Scientist: How does a binder grip a helix that mixes greasy side chains with positive charges and then runs into a largely polar loop? That is the problem at this site on an acyltransferase from Limosilactobacillus.

The target sequence is MSILSKIRLAKLYMRNHWNKKLVHICGNQHIFSKVIFEGTGYIGPNASITGSGSVKIGDNTIIGPNVEIMTTVHNYDSELLPYDSRQNITKNIIIGRNVWIGSDVIIMPGVIIGEGSVIGAKSFVNKNISKCSIVVGTPAKVIKKRNVEKYEELCKSNKLYLYKKYSLNSKEIR

The starting minibinder is METLDELMDRAKKYLIRIAKGEKLSEEEEEELHDLRMKAFDKILESVTDDDKDVDVFDYPNDDDQLFIIYLYGKPYFFYARK

Backbone model:
């Protein structure tokens, strides 16, 4: 990692109050929005998180490389053509716990992704995704659901990948 | 326009009070946060990836964030308590 990337990353951690033991962010990111991690987290390289809204990311959630998360979009139905930049649409984004977001996914303003969901690579997410859904496509569509009983059992027994990867236990998260 | 050292000196005054056990007001916490962000920006404006005399160290622990940025042998401390 280059020295500029290290300094930018340090600034980002302090700006967002991230815990370095719980949250790992890969380099070459463009994270301008406020991002809140509720526990452990991982963001792959080349992430873009933009707009004046916030993004809340649940515990043990993994975001793959080249993911684009937009909290603000221009309003084509405003008072100027093609849009009036003073009338943008900003909506917060919520990503639940135990979510896996594949590479090159795009998430639009206001989207809520339910816990345990898997977002397939190159998906375009412009609608809410219910708990434990496996989605793919442009626009993203549900193709399968997790077995909810197994999912709940794994949560209860703390079978959580990022906790193992970071050598943590549940007492260290608070 | 403030220099890096002026920004860090103002931040240090807050950090000394915290070290003595004082609890900063919400407004004072916001100012300390802003000072740190401006200091990071000053460093980013003056450094290139070719600089051999610049290093960044992090020291995560349960309660604190600490980054030390060395610029040409001089350490700059970026500290926050959780």
């Amino acid at each position: 990692m280059s020295i500029l990337s290290k300094i930018r990353l340090a600034k980002l951690y302090m700006r967002n109050h991230w815990n370095k033991k719980l949250v790992h962010i890969c380099g070459n990111q463009h994270i301008f929005s406020k991002v809140i991690f509720e526990g452990t987290g991982y963001i792959g390289p080349n992430a873009s998180i933009t707009g004046s809204g916030s993004v809340k990311i649940g515990d043990n959630t993994i975001i793959g490389p080249n993911v684009e998360i937009m909290t603000t979009v221009h309003n084509y139905d405003s008072e100027l053509l093609p849009y009036d930049s003073r009338q943008n649409i900003t909506k917060n984004i919520i990503i639940g716990r135990n979510v896996w977001i594949g590479s090159d996914v795009i998430i639009m303003p206001g989207v809520i992704i339910g816990e345990g969901s898997v977002i397939g690579a190159k998906s375009f997410v412009n609608k809410n995704i219910s708990k434990c859904s496996i989605v793919v496509g442009t626009p993203a569509k549900v193709i399968k659901k997790r077995n909810v009983e197994k999912y709940e059992e794994l949560c209860k027994s703390n079978k959580l990948y990022l906790y193992k990867k970071y050598s943590l236990n549940s007492k260290e998260i608070r | 326009m403030e220099t890096l050292d002026e920004l860090m000196d103002r931040a240090k005054k807050y950090l000394i009070r915290i070290a003595k056990g004082e609890k900063l007001s919400e407004e004072e916490e916001e100012e300390l946060h802003d000072l740190r962000m401006k200091a990071f920006d000053k460093i980013l404006e003056s450094v290139t990836d070719d600089d051999k005399d610049v290093d960044v160290f992090d020291y995560p622990n349960d309660d604190d964030q600490l980054f030390i940025i060395y610029l040409y042998g001089k350490p700059y401390f970026f500290y926050a308590r959780k």

Colleague: It has to cover the hydrocarbon while leaving polar groups access to water or a partner. The starting design uses its second helix, three strands and nearby loops. All structures and binding outcomes here come from computed models of the complex, not from measurements.

Scientist: What does glutamate in place of Asp41 do, in the binder's second helix?

Colleague: The modelled interaction gets weaker, so Asp41 stays. Both acids form a salt bridge with the target's Lys11. Glutamate offers no new partner there, and its extra flexibility may make the same bridge costlier to hold.

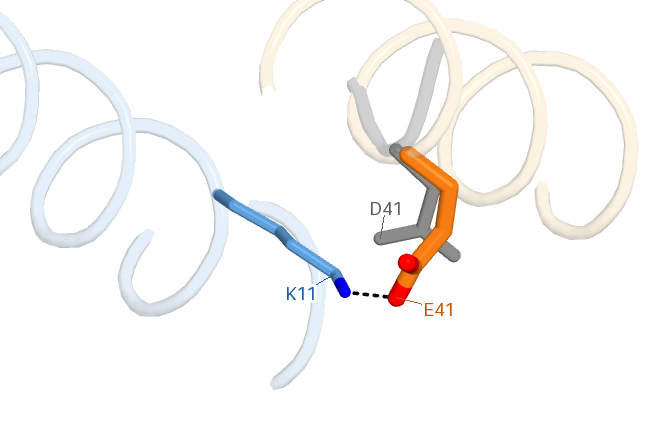
Glutamate in place of Asp41 beside Lys11, with the old side chain gray, the new one orange and target residues blue. Only one of the repeated predictions is pictured each time, with dashes for its possible hydrogen bonds; the description keeps to bonds found in a majority of the models.

Scientist: And methionine in place of Phe78, on the third strand?

Colleague: That ranks lower and is dropped. Either side chain rests against the target's Met14, but the binder's Arg36 loses its contact with Met14. A flexible chain may support this patch less well than a ring.

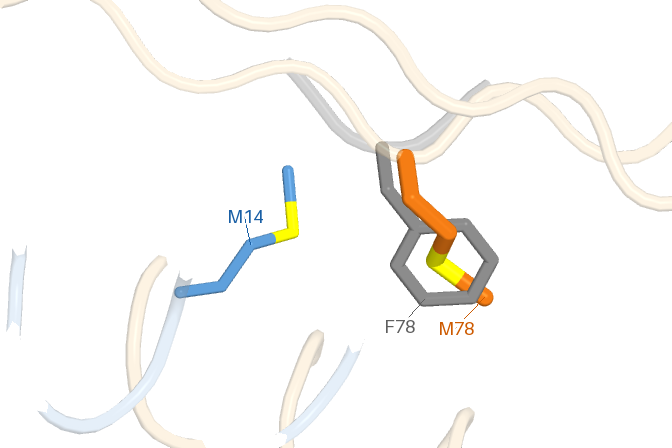
Methionine in place of Phe78, with the target's Met14.

Scientist: What about tyrosine in place of Pro60, on the first strand?

Colleague: It is predicted to boost binding and becomes the current lead. Proline touches the target's Lys20, while tyrosine reaches Lys21 too. The binder's Gln65 gains a hydrogen bond to the Lys20 backbone, and Ala80 replaces Phe78 against the target's Met14. The benefit could come from the ring or from removing proline's backbone constraint.

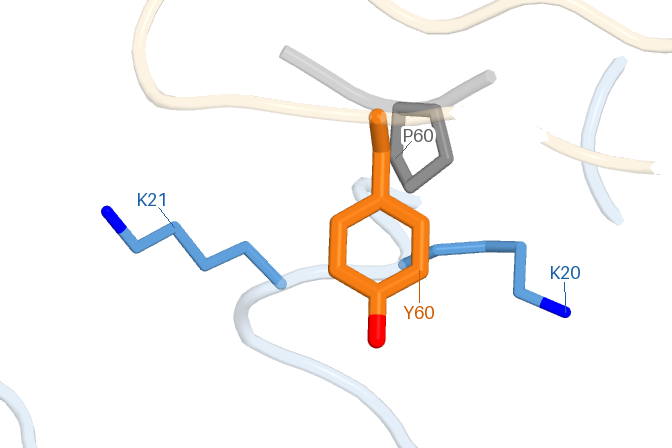
Tyrosine in place of Pro60, with the target's Lys20 and Lys21.

Scientist: The next step combines serine in place of Asp58, glutamine in place of Ala80 and leucine in place of Lys82.

Colleague: Predicted binding is stronger, and all three enter the current lead. Ser58 still touches the target's Lys20 but gives up the salt bridge. Gln80 keeps alanine's contact with the target's Met14 and adds hydrogen bonds to that residue's backbone and to His17. Leu82 lies against the target's Asn19, as lysine does, and the backbone of the binder's Arg81 now bonds to His17. The new hydrogen bonds are a plausible cause, though no mutation is isolated.

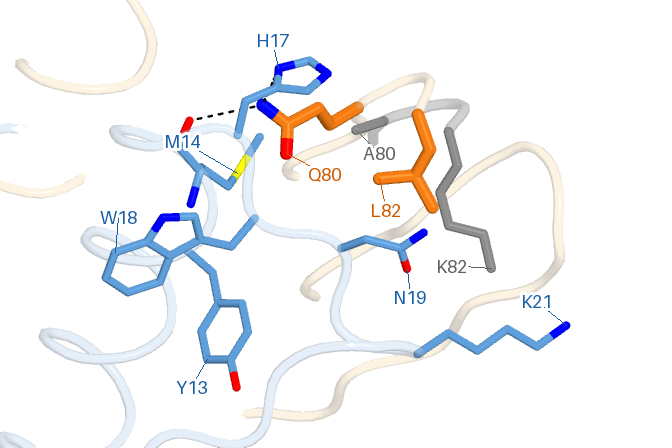
Glutamine in place of Ala80 and leucine in place of Lys82, with the target's Met14, His17 and Asn19.

Scientist: How does glutamate in place of Ile69 fare, on the second strand?

Colleague: It ranks far lower and is discarded. Ile69 sits against the target's Ile7, and with glutamate the model finds no reliable arrangement of the complex. Burying a charge against hydrocarbon is the likely cost.

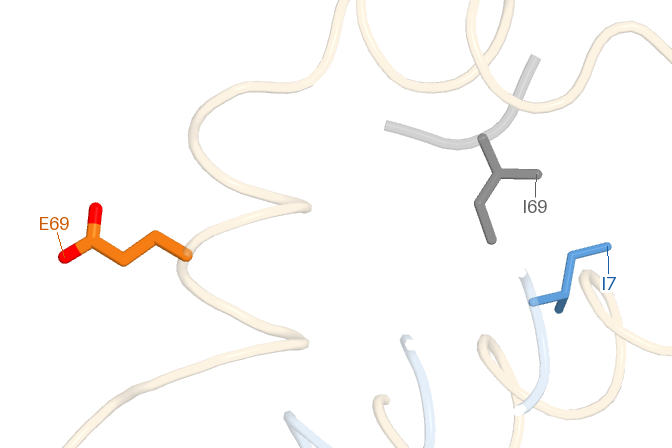
Glutamate in place of Ile69, laid onto the earlier design's pose beside the target's Ile7.

Scientist: Suppose we put glycine in place of Tyr60?

Colleague: The mutation is predicted to be neutral, and the current lead keeps tyrosine. Glycine loses the contacts with the target's Lys20 and Lys21, so the ring appears dispensable here. That suggests the earlier gain owes something to removing proline.

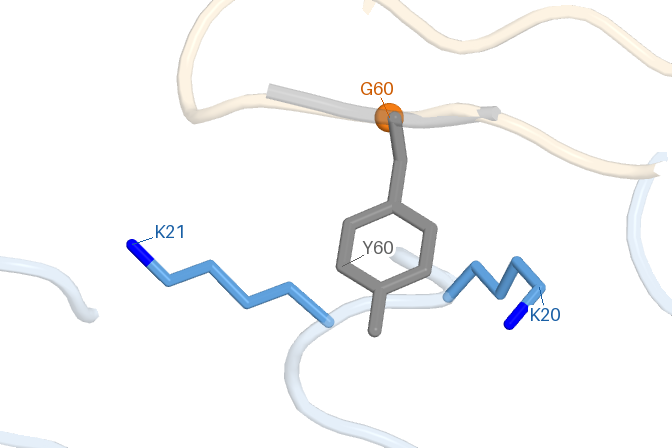
Glycine in place of Tyr60, with the target's Lys20 and Lys21.

Scientist: Now take tyrosine in place of both Ser58 and Phe78, asparagine in place of Tyr60 and proline in place of Asp62.

Colleague: The modelled interaction gets weaker, and none is kept. The new tyrosines retain the old contacts with the target's Lys20 and Met14, while Asn60 trades both lysines for a hydrogen bond to Asn19. Pro62 cannot make aspartate's salt bridge to the target's Lys21, and it stiffens the binder's loop. Either might hurt, but the causes cannot be separated.

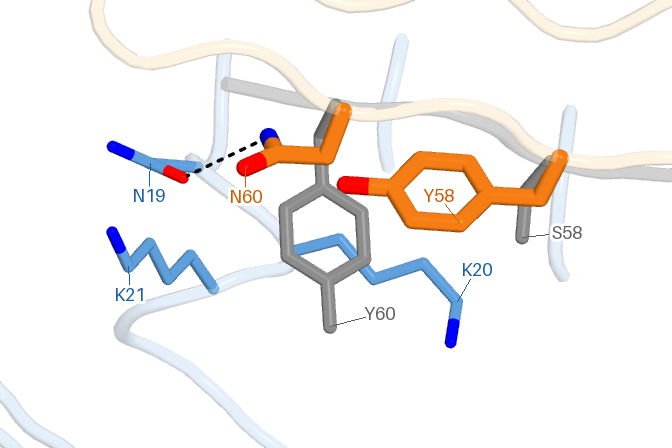
Asparagine in place of Tyr60 and tyrosine in place of Ser58, with the target's Asn19, Lys20 and Lys21.

Scientist: What happens with lysine in place of Asp63, in that loop?

Colleague: Predicted binding is about the same, so Asp63 remains. Neither residue makes lasting contact with the target, which probably explains why reversing the charge matters so little.

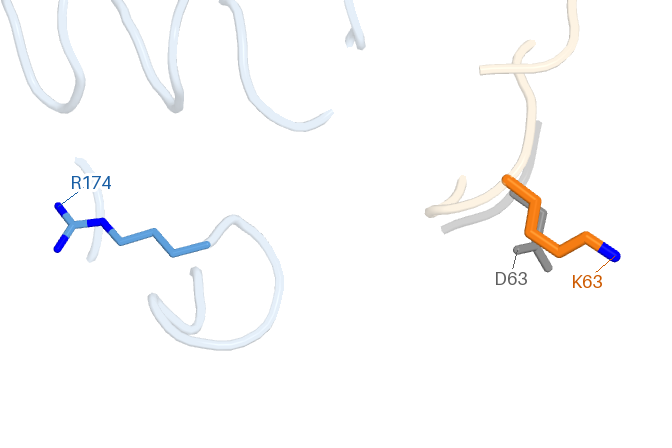
Lysine in place of Asp63, with the target's Arg174.

Scientist: And phenylalanine in place of both Tyr60 and Leu82, with tryptophan in place of Phe67?

Colleague: The set ranks about level and is not adopted. Phe60 covers the same lysines as tyrosine. Trp67 keeps the target's Ala10, Tyr13 and Lys20 but loses Met14. Phe82 extends from the target's Asn19 to His17 and Trp18, while the binder's Arg81 loses its backbone bond to His17. Gains and losses may cancel.

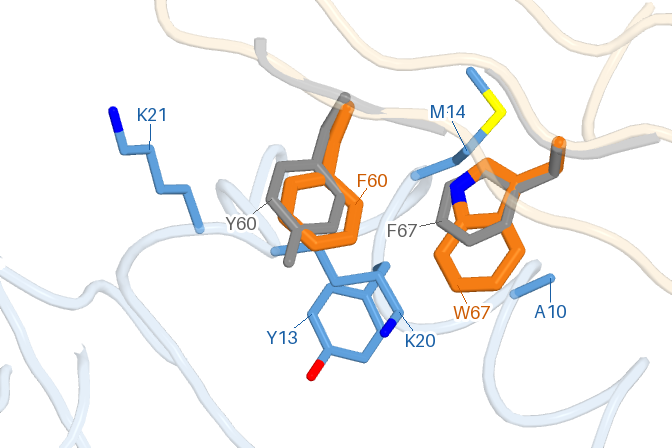
Tryptophan in place of Phe67 and phenylalanine in place of Tyr60, with the target's Ala10, Tyr13, Met14, Lys20 and Lys21.

Scientist: What of asparagine in place of Asp41, glutamine in place of Asp62 and lysine in place of Arg81?

Colleague: Together they are predicted to be neutral, leaving the current lead unchanged. Asn41 turns the salt bridge with the target's Lys11 into a hydrogen bond, and Gln62 only grazes Lys21 and other nearby residues. Lys81 preserves the backbone bond to the target's His17. Neither salt bridge seems essential in this combination.

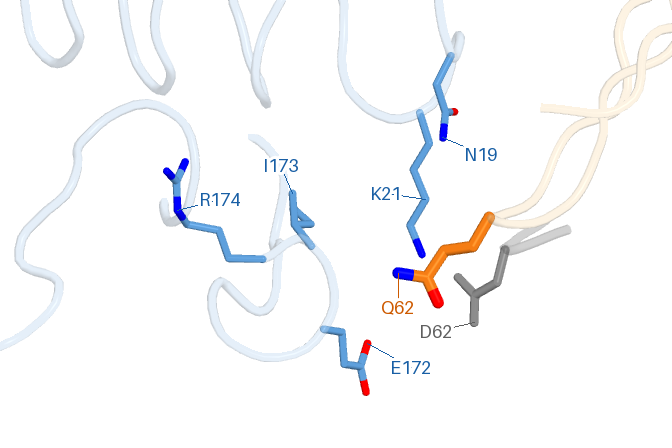
Glutamine in place of Asp62, with the target's Asn19, Lys21 and Glu172.

Scientist: Consider tyrosine in place of His33, glutamine in place of Arg36, glycine in place of Tyr60 and asparagine in place of Gln65.

Colleague: The modelled interaction gets stronger, and this becomes the current lead. Tyr33 and Gln36 keep their predecessors' contacts with the target's Arg15 and Met14, and losing arginine may ease repulsion from this positive helix. The shorter Asn65 retains hydrogen bonds to the backbone of the target's Trp18 and Lys20, and now also nestles against Lys20. Gly60 hardly reaches the lysines. Since glycine alone is predicted to be neutral, the gain probably involves the other mutations.

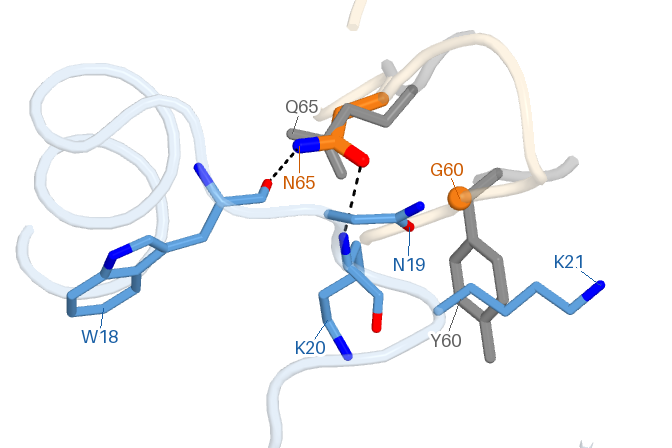
Asparagine in place of Gln65 and glycine in place of Tyr60, with the target's Trp18, Asn19, Lys20 and Lys21.

Scientist: How about aspartate in place of Gly60, glutamine in place of Asn65 and methionine in place of Leu82?

Colleague: They are predicted to diminish binding and are set aside. Asp60 leans on the target's Lys20 without a salt bridge, and Met82 matches leucine's contacts with His17 and Asn19. Gln65 keeps the bond to the target's Trp18 backbone but loses hold of Lys20. That hints that the shorter amide fits better, though the accompanying mutations leave it uncertain.

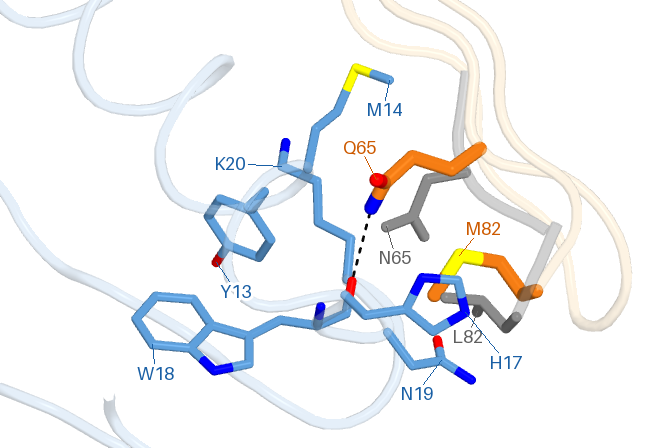
Glutamine in place of Asn65 and methionine in place of Leu82, with the target's His17, Trp18, Asn19 and Lys20.

Scientist: Then lysine in place of Phe40, histidine in place of Leu44, phenylalanine in place of Val47 and leucine in place of Phe78?

Colleague: That ranks far lower, and the current lead stands. No dependable binding pose emerges. In the lead, Phe40 spans the target's Ile7, Ala10, Lys11 and Met14, Leu44 meets Ile7 and Arg8, Val47 meets Leu4, and Phe78 just brushes Met14. Putting charged and polar groups into this greasy patch probably disrupts it, and the larger residue at 47 may crowd it.

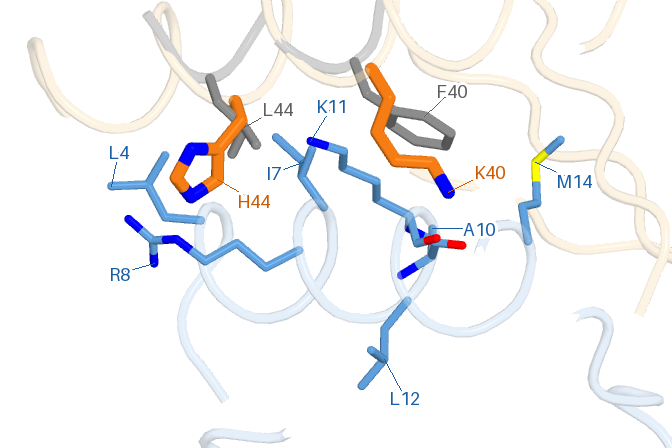
Histidine in place of Leu44 and lysine in place of Phe40, laid onto the earlier design's pose with the target's Ile7, Arg8, Ala10, Lys11 and Met14.

Scientist: What follows from lysine in place of Gly60, tyrosine in place of Asp62, phenylalanine in place of Gln80 and aspartate in place of Leu82?

Colleague: Predicted binding is much weaker, so none carries forward. Lys60 lies against the target's like-charged Lys21, whose salt bridge disappears with Tyr62. Asp82 gains a hydrogen bond to the target's Asn19 but leaves His17. Phe80 touches the target's Tyr13, Met14 and His17 without glutamine's hydrogen bonds, and the binder's Asn65 loses its bonds to the target backbone. Losing both amide anchors could explain much of the drop.

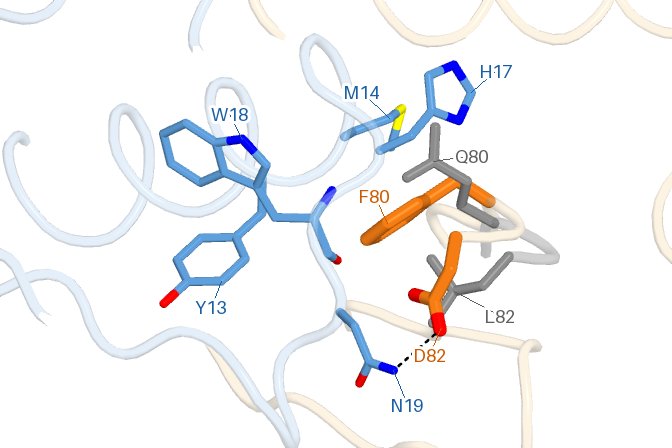
Phenylalanine in place of Gln80 and aspartate in place of Leu82, with the target's Tyr13, Met14, His17 and Asn19.

Scientist: And isoleucine in place of Asp49, aspartate in place of Tyr79 and lysine in place of Arg81?

Colleague: This set is predicted to be strongly deleterious and is not kept. Asp49, in a binder loop, hydrogen bonds to the target's Ser2 and the backbone of Ile3 and Leu4, apparently capping the helix's exposed amide groups. Isoleucine touches that spot but cannot cap it. Position 79 barely meets the target either way, though aspartate might destabilize the binder's sheet. The backbone bond from 81 to the target's His17 also goes, although it survives the same lysine mutation earlier.

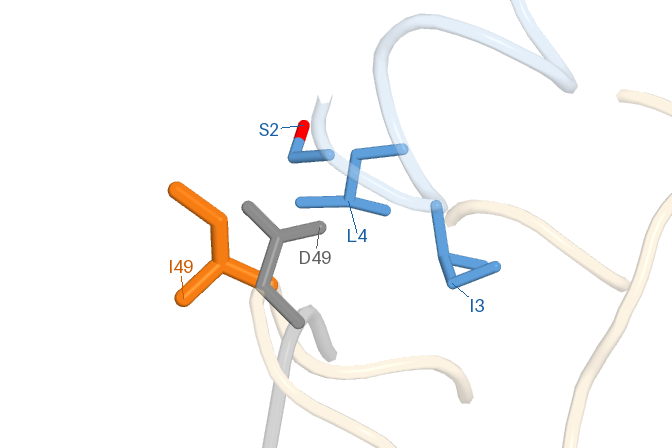
Isoleucine in place of Asp49, with the target's Ser2, Ile3 and Leu4.

Scientist: Which design comes out best overall?

Colleague: The lead carrying Tyr33, Gln36, Ser58, Gly60, Asn65, Gln80 and Leu82. It ranks far higher than the start, with a confidently predicted interface.

Its sequence is METLDELMDRAKKYLIRIAKGEKLSEEEEEELYDLQMKAFDKILESVTDDDKDVDVFSYGNDDDNLFIIYLYGKPYFFYQRL

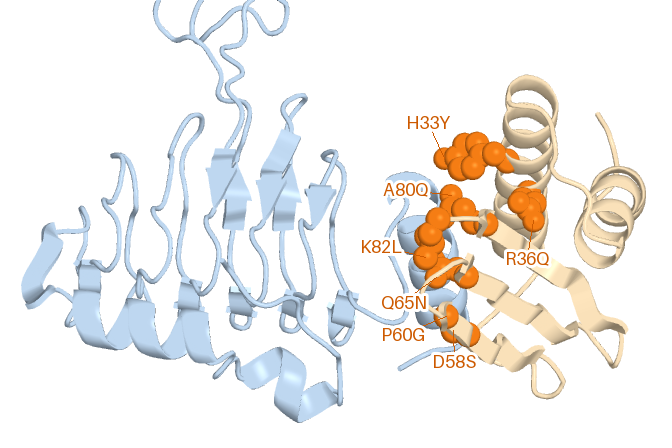
The final complex, with the target pale blue, the binder pale orange and side chains that differ from the start as orange spheres.

Scientist: So what does this target want from a binder?

Colleague: The predictions favor a hydrophobic center, with binder residues such as Phe40, Leu44, Phe67 and Ile69 covering the target's helix from Ile7 to Met14. Around it they favor well-placed hydrogen bonds: Asp49 at the helix's start, Asn65 to the backbone of the target's Trp18 and Lys20, and Gln80 to its Met14 and His17. Several of these preferences rest on grouped mutations.

Binder position 63 tolerates a charge reversal, 60 does better with tyrosine than proline and also accepts glycine, and individual salt bridges seem negotiable. The models argue against putting charge in the hydrophobic center, lengthening Asp41, or trading the polar anchors for greasy side chains.